# A minibinder for a DUF4399 domain-containing protein

The starting design was a 91-residue minibinder that laid its β-strands against loops and a helical segment of its target, a DUF4399 domain-containing protein. Every structure and binding effect described here was predicted by computation, not measured.

Target sequence: MVAGLLLSASMLVSAADMPRTASPEGAEVYIISPKDGETVTSPFKVQFGLKDMGVAPAGVDVPDTGHHHLLIDVNDQPAMDAPLPVSDNIRHFGKGQTETEINLPPGQHTLQLLMGDKGHMPLNPSVESKKITINVK

Starting binder sequence: QIYSKKNSVDKKYEDYHFRIELFKEEDGDFLVSVKVKQDNGSWRALIVLDQAQIKDGDNEVEVTAGGDRFRFKYELDKKNTRVELKEFEKI

Structure prediction before any mutation:
Amino acid sequence: MVAGLLLSASMLVSAADMPRTASPEGAEVYIISPKDGETVTSPFKVQFGLKDMGVAPAGVDVPDTGHHHLLIDVNDQPAMDAPLPVSDNIRHFGKGQTETEINLPPGQHTLQLLMGDKGHMPLNPSVESKKITINVK
Amino acid sequence: QIYSKKNSVDKKYEDYHFRIELFKEEDGDFLVSVKVKQDNGSWRALIVLDQAQIKDGDNEVEVTAGGDRFRFKYELDKKNTRVELKEFEKI
């Protein structure tokens, strides 16, 4: 095995054995808008709500905080023991953003929010919103 | 989609298939994802790194998969939205 070690000023980050963070009592995440059943035109704004828990950027280790993830057209709950994936269907808001503009093709779509901890791990128990259905014209 | 550009590099080692993905968001910030699958399995994220945890140029990350630990040294070219694997080591 060739161990060609590049000397680097880069930050070493490790994901080994990432335990889940306990969710705060009473924590609740919800979609402020659009409403379930609403008809929208792309692009449209999705506004995120949070109760009894704080918003912090990813990588910030402050108790009772996390950041939003938006699940778009996700039928099956993602794994709760791994970081949430990055894709067009699972969008990360790791700067603590509480809203986004999205563009979806015409048709019926589902939206759901899920809170992740500093390492993008779902909290335990999970803090997830109701899944809403919207109609894009 | 919310990611204006993306790039990836793969590394196969034994029955592991690793992928390092670089995503450019519409606001110009970047995310890095390291994920793995085994044989005919599904992709599983090992770590997701936000803009503050990565830098243009040389980066390093350690992950655990299947009880094994791995170290990746990778280079980001943010201007061109490219990622290159420089070194891989089971530790």

The binder's F23 and V48 rested against the target's V86, and A45 against the target's P83. Around this nonpolar patch, binder R44 formed a salt bridge with target D81, binder D27 and D29 paired with target K95, and binder D50 hydrogen-bonded to target H120. On strand 5, the binder's E60 and E62 made backbone hydrogen bonds to the target's V13–A15 stretch.

Each candidate carried replacements in the binder and was compared with the reference, the best design up to that point.

## Along the target's D81–D88 loop

The first candidate, Y3R/F23K/D50Q, came out behind in the prediction. The binder settled differently, with K23 forming a salt bridge to target D88. However, R3 gave up the tyrosine's contacts with target V86 and S87, and Q50 lost the hydrogen bond to target H120. A new charge pair apparently did not make up for these losses.

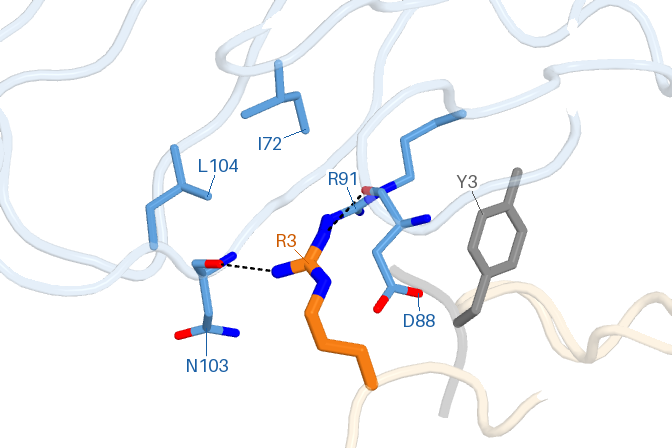
Y3R near target D88, R91 and N103, with the old binder laid onto the new pose; in the close-ups, old side chains are gray, new ones orange and target residues blue. Only one of the repeated predictions is pictured each time, with dashes for its possible hydrogen bonds; the description keeps to bonds found in a majority of the models.

R44E/A52D/E62Y underperformed in silico. R44 had engaged both the carboxylate and the backbone of target D81, whereas E44, bearing the same charge as D81, kept only a contact with target A82. The binder moved, Y62 lost the backbone pairing with the target, and D52 found no partner. Charge reversal was a plausible cause, though not an isolated one.

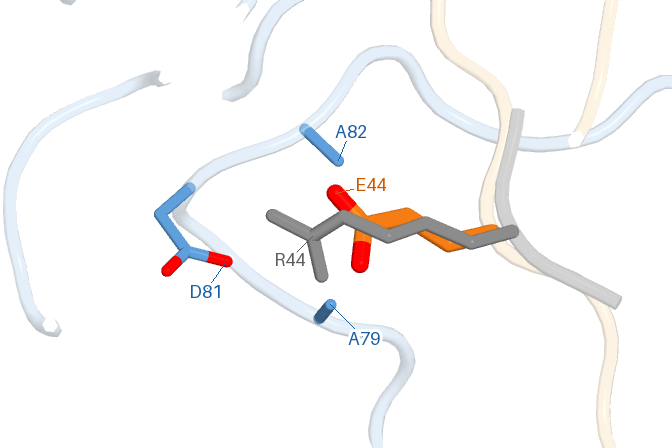
R44E beside target A79, D81 and A82.

For K35Y, the predicted effect was large and positive. The lysine, on strand 3, had made no lasting contact. The tyrosine lay against target P85 and hydrogen-bonded to the backbone of target V86, a natural fit, since aromatic rings stack well on proline and a hydroxyl can reach an exposed peptide group. As the binder readjusted, its K5 paired with target D88 and its L31 met target H92. This candidate became the reference.

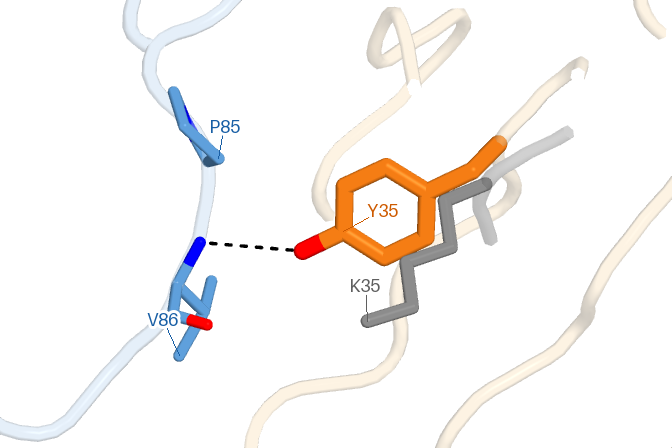
K35Y beside target P85 and V86.

F23L/S33T/K78F fell far behind in the prediction. L23 still touched target V86 but no longer reached S87, and neither T33 nor F78 engaged the target. In the altered pose, binder Y35 lost its hydrogen bond and binder V48 left target V86, suggesting that changes on neighbouring strands had unsettled the whole patch.

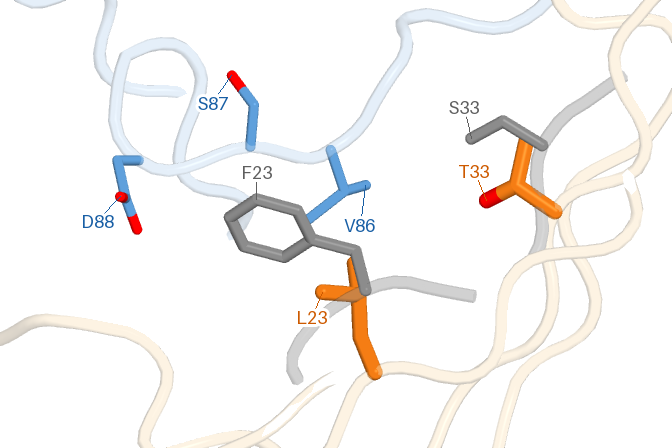
F23L and S33T near target V86, S87 and D88.

## Positions 55 and 71

K55L made no appreciable difference in silico. Neither side chain at this loop position held a contact with the target, so the added hydrophobic surface had nothing to cover. Binder D50 lost some contact with target H120 at no evident cost, and the reference was retained.

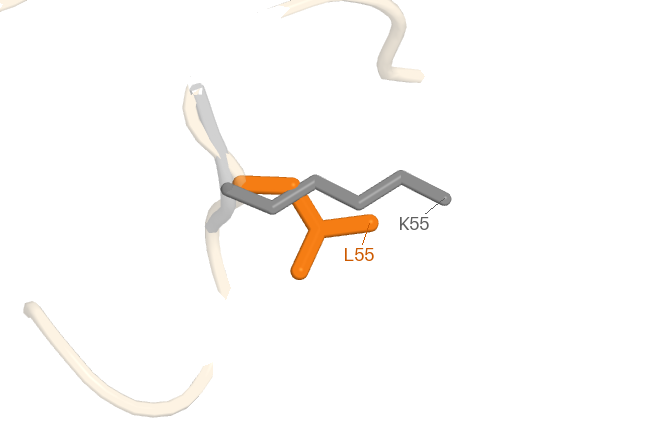
K55L, with the old binder laid onto the new pose and no target residue close enough to draw.

With R71L, the prediction stayed about level. This strand 6 position lacked a target partner both before and after, and the loss of a contact between binder I47 and target A15 seemed to matter little. The replacement was not kept.

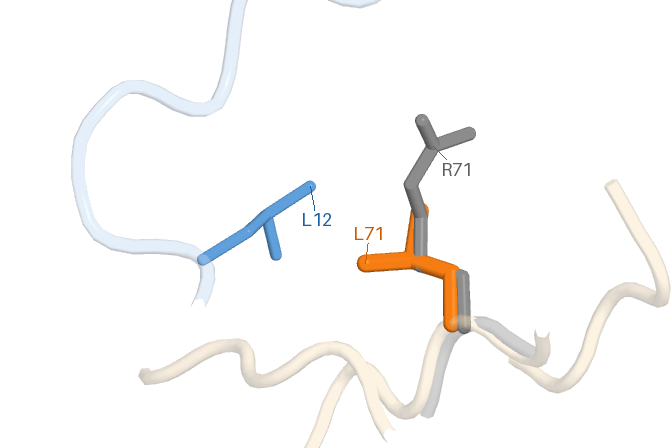
R71L near target L12.

## The sheet face and its edges

F23L/D27K/D29E underperformed by a wide margin in silico. E29 preserved a salt bridge to target K95, but K27 lost its own, having placed a positive charge where an acid had faced that lysine. L23 again fell short of target S87, and binder L31 came away from target V86. Either the charge reversal or the smaller side chain at 23 could have contributed.

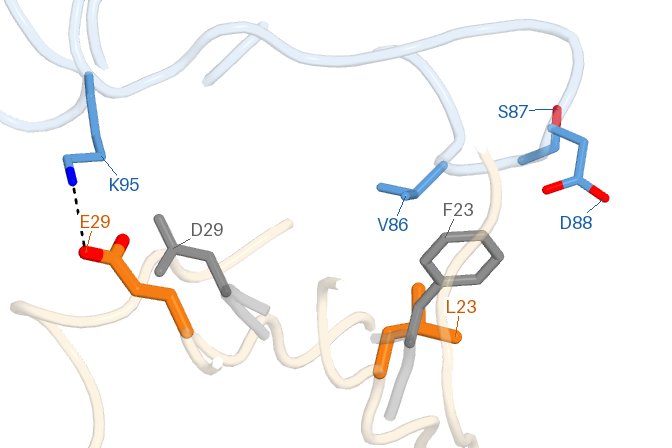
F23L and D29E with target V86, S87, D88 and K95.

The predicted effect of E25R/L46F/V48I was strongly negative. The complex could not be placed with confidence, so there were no reliable new contacts to interpret. In the reference, V48 had nestled among target P83, V86 and H120, while E25 and L46 only grazed the target. Crowding by the larger side chains was possible but unproven.

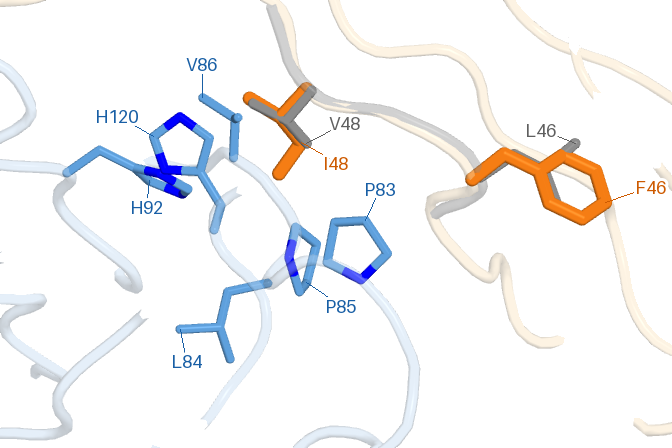
V48I and L46F, with the variant laid onto the earlier design's pose, near target P83, P85, V86 and H120.

E26K/A45S/V61I came out behind in the prediction. S45 stayed against target P83 and added a hydrogen bond to its backbone, but I61 lost the valine's contact with target V13, and K26 only brushed target N103. The binder shifted, and its I47 lost touch with target A15. The extra hydrogen bond was evidently not enough.

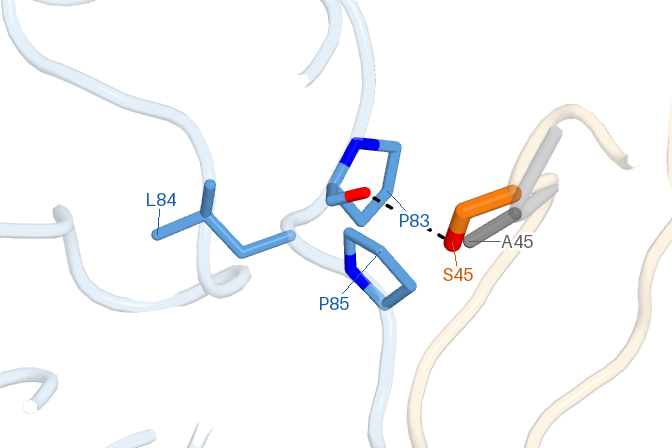
A45S by target P83, L84 and P85, with the old binder laid onto the new pose.

V48S/E60D/E62Y fared much worse in silico. The small, polar S48 touched target H120 but no longer covered P83 or V86. On strand 5, D60 lost target L12 and Y62 lost the backbone hydrogen bonds to target V13 and A15. Two regions deteriorated together as the binder moved, so their shares could not be separated.

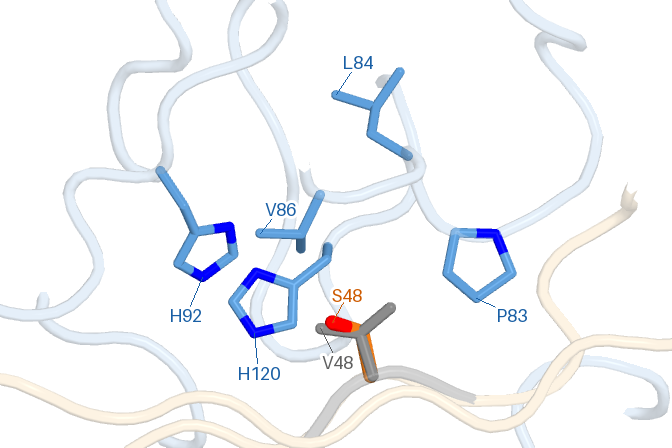
V48S among target P83, L84, V86, H92 and H120.

Y35F/E60R/E62W also trailed far behind in the prediction. F35 kept a ring against target P85 but had no hydroxyl to offer the backbone of target V86. Neither R60 nor W62 held the target in the new pose. Although the pairing at position 62 had used only main-chain atoms, it had now vanished in each candidate with an aromatic side chain there.

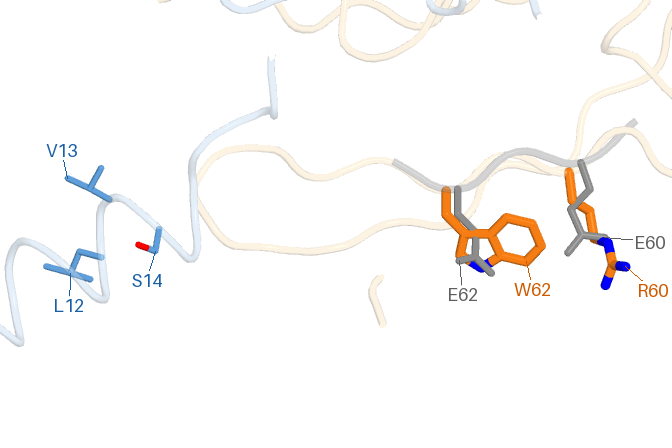
E62W and E60R near target L12, V13 and S14.

For Y35M/A45P/T64E, the predicted effect was negative. The flexible methionine reproduced neither the tyrosine's ring contact nor its hydrogen bond. In the repositioned binder, P45 touched both P83 and P85 of the target, and E64 met target A16, which may have offset part of the loss.

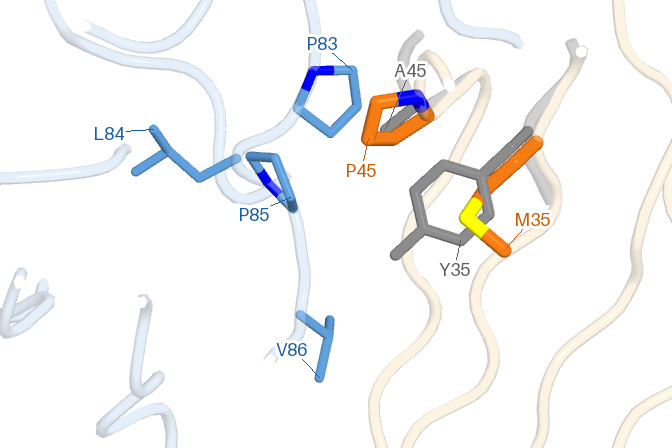
A45P and Y35M along target P83, L84, P85 and V86.

K5Y/D27N/Y35M underperformed heavily in silico. M35 again failed to engage the target, while Y5 and N27, both uncharged, forfeited the salt bridges to target D88 and K95, respectively. The binder also moved, and its D50 lost the hydrogen bond to target H120. Little was gained in return.

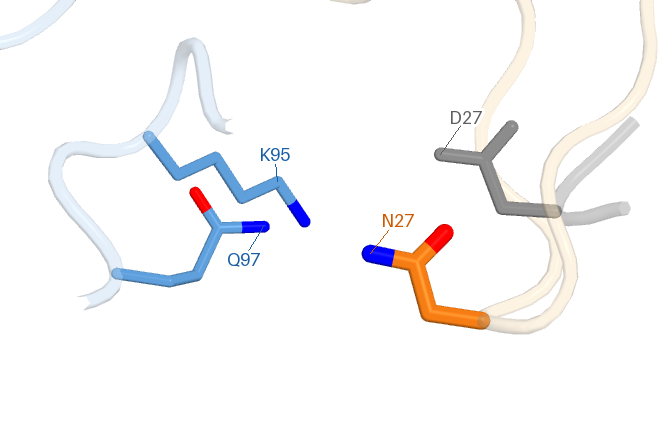
D27N near target K95 and Q97.

V48N alone had a large negative effect in the prediction. The asparagine hydrogen-bonded to the backbone of target L84 and remained against target H120, but abandoned the valine's contacts with P83 and V86. The bridge from binder K5 to target D88 also disappeared. As with serine, a polar group seemed a poor substitute at this largely nonpolar site, even with a hydrogen bond to show for it.

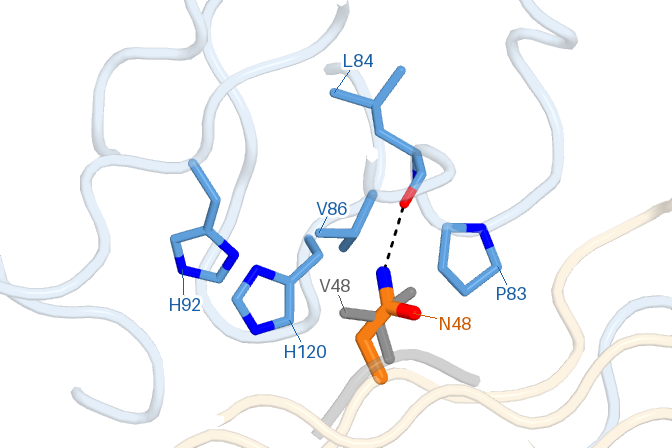
V48N among target P83, L84, V86, H92 and H120.

F23L/E25Q/K78Y came out behind in the prediction. Q25 skimmed target H92 much as the glutamate had, and Y78 made no lasting contact. L23 once more missed target S87, and binder V48 slid from target P83 toward H92. The recurring pattern suggested that position 23 benefited from phenylalanine's reach, although F23L was never tested alone.

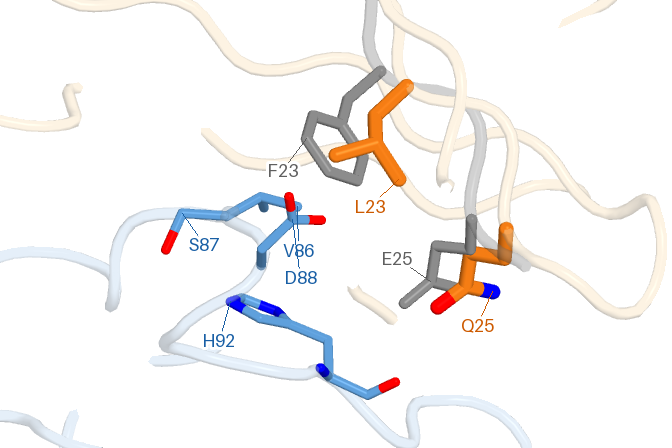
F23L and E25Q near target V86, S87, D88 and H92.

## Around the target's R91–Q97 segment

D27N/L31Y/K55L outperformed the reference in silico. Y31 kept the leucine's contacts with target V86 and H92 and added hydrogen bonds to the backbone of target H92 and G94. N27 gave up the salt bridge to target K95, while L55 now touched target A9. Binder E25 gained contacts with target V86 and R91, and binder S4 took over from K5 as the partner of target D88. The tyrosine, combining nonpolar cover with backbone recognition, was the likeliest contributor, but it was not isolated. All three replacements passed into the new reference.

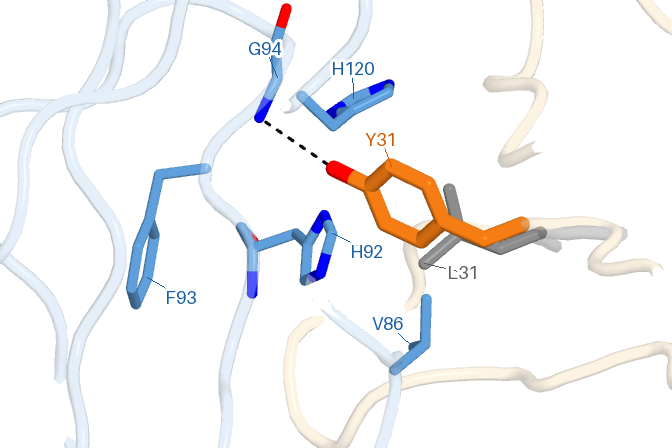
L31Y with target V86, H92, F93, G94 and H120.

The predicted effect of E25D/Y31H/R44K was negative. Each new side chain was shorter than the old one. D25 lost the glutamate's hold on target V86, R91 and H92, and H31 kept only the V86 contact, with no backbone hydrogen bonds. K44 still paired with target D81 but missed its backbone. Preserving charge or ring character apparently did not suffice without the same reach.

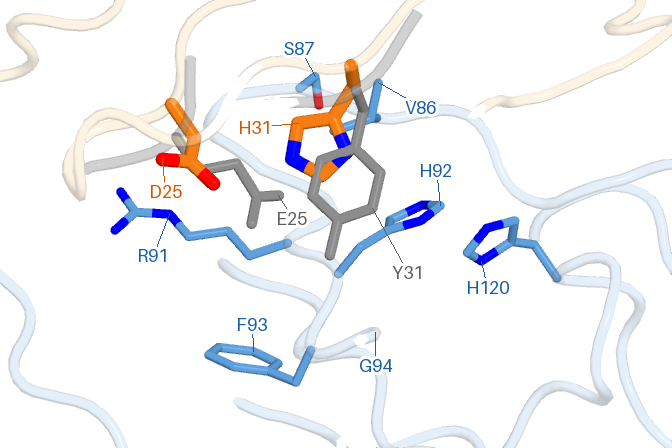
Y31H and E25D near target V86, R91, H92 and G94.

E25Q/D29P/R44Y came out far behind in the prediction. Q25 retained the hydrogen bond to the backbone of target H92 as the binder shifted. P29, however, lost the salt bridge to target K95 and the hydrogen bond to Q97, and Y44 lost its hold on target D81. Removing charge pairs on both flanks was a likely cause, and a proline may also have strained strand 3.

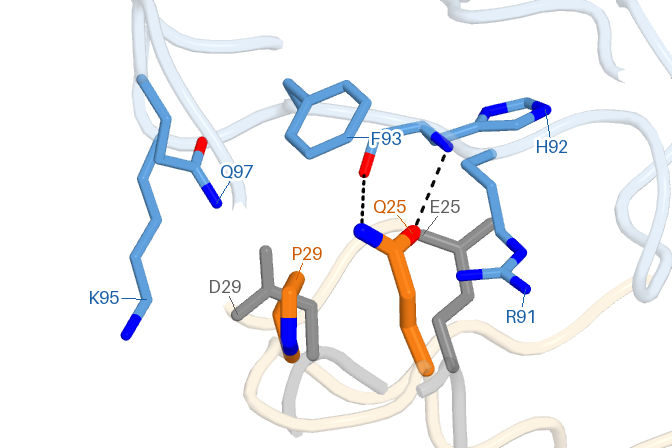
E25Q and D29P near target R91, H92, K95 and Q97, with the old binder laid onto the new pose.

Y3K/E25Q/Q51E came out ahead in the prediction. Where Q51 had only grazed target K95, E51 formed a salt bridge, joining binder D29 at that lysine. Q25 kept the contacts with target R91 and H92, including the backbone hydrogen bond, and K3 shed a marginal contact with target N103. The binder moved, and its I47 and L49 released target A15 and V13. The new charge pair offered a plausible explanation, though no replacement could be credited alone. All three were kept.

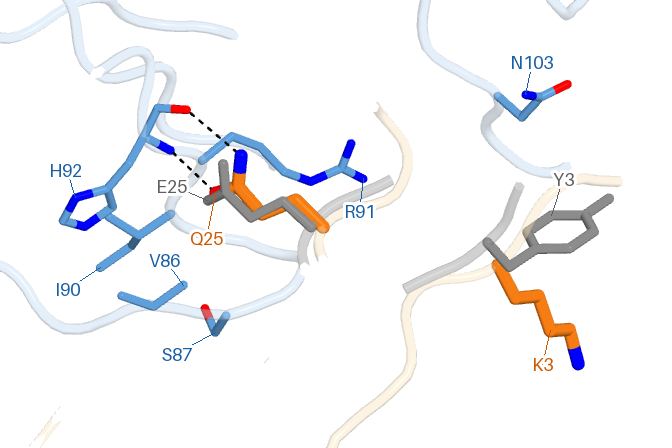
E25Q and Y3K near target V86, R91, H92 and N103.

## The resulting complex

That last candidate was the best overall. It carried Y3K/E25Q/D27N/L31Y/K35Y/Q51E/K55L, came out far ahead of the starting design in the prediction, and had a confidently modelled interface.

Final binder sequence: QIKSKKNSVDKKYEDYHFRIELFKQENGDFYVSVYVKQDNGSWRALIVLDEAQILDGDNEVEVTAGGDRFRFKYELDKKNTRVELKEFEKI

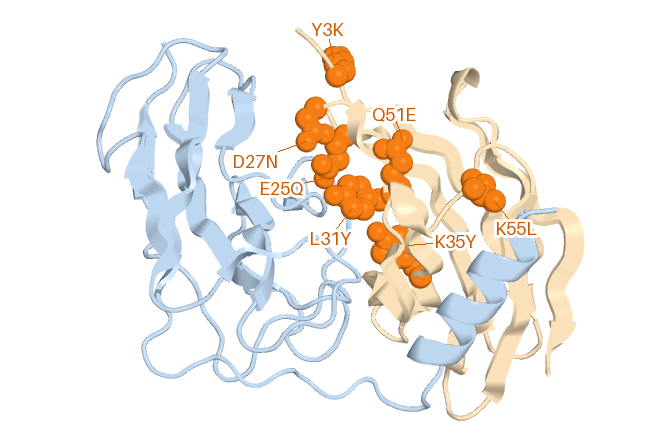
The whole final complex, with the target pale blue, the binder pale orange and side chains that differ from the start as orange spheres.

## What the target wants from a binder

The predictions favored covering the target's P83, P85 and V86 with nonpolar surface while hydrogen-bonding to the nearby backbone. The firmest evidence, from single replacements, supported tyrosine at binder position 35 and valine at 48. Combined replacements pointed to a second tyrosine at 31, reaching target H92 and G94, to phenylalanine at 23, and to glutamine or glutamate at 25 for the backbone of target H92.

Around that centre, the predictions favored complementary charges: arginine at binder position 44 for target D81, and acids at 29 and 51 for target K95. The best design also used binder E26 for target R91 and N103, and binder D50 for target H120. By contrast, the salt bridges from binder K5 and D27 could be given up, and strand 5 ended with different partners, target L7 and M11.

The predictions argued against polar side chains at binder position 48 and, less directly, against shorter ones at 23, 25, 31 and 35, removal of the charge at 29 or 44, and aromatic residues at 62. Leucine alone at 55 or 71, where it met no target surface, brought no predicted benefit.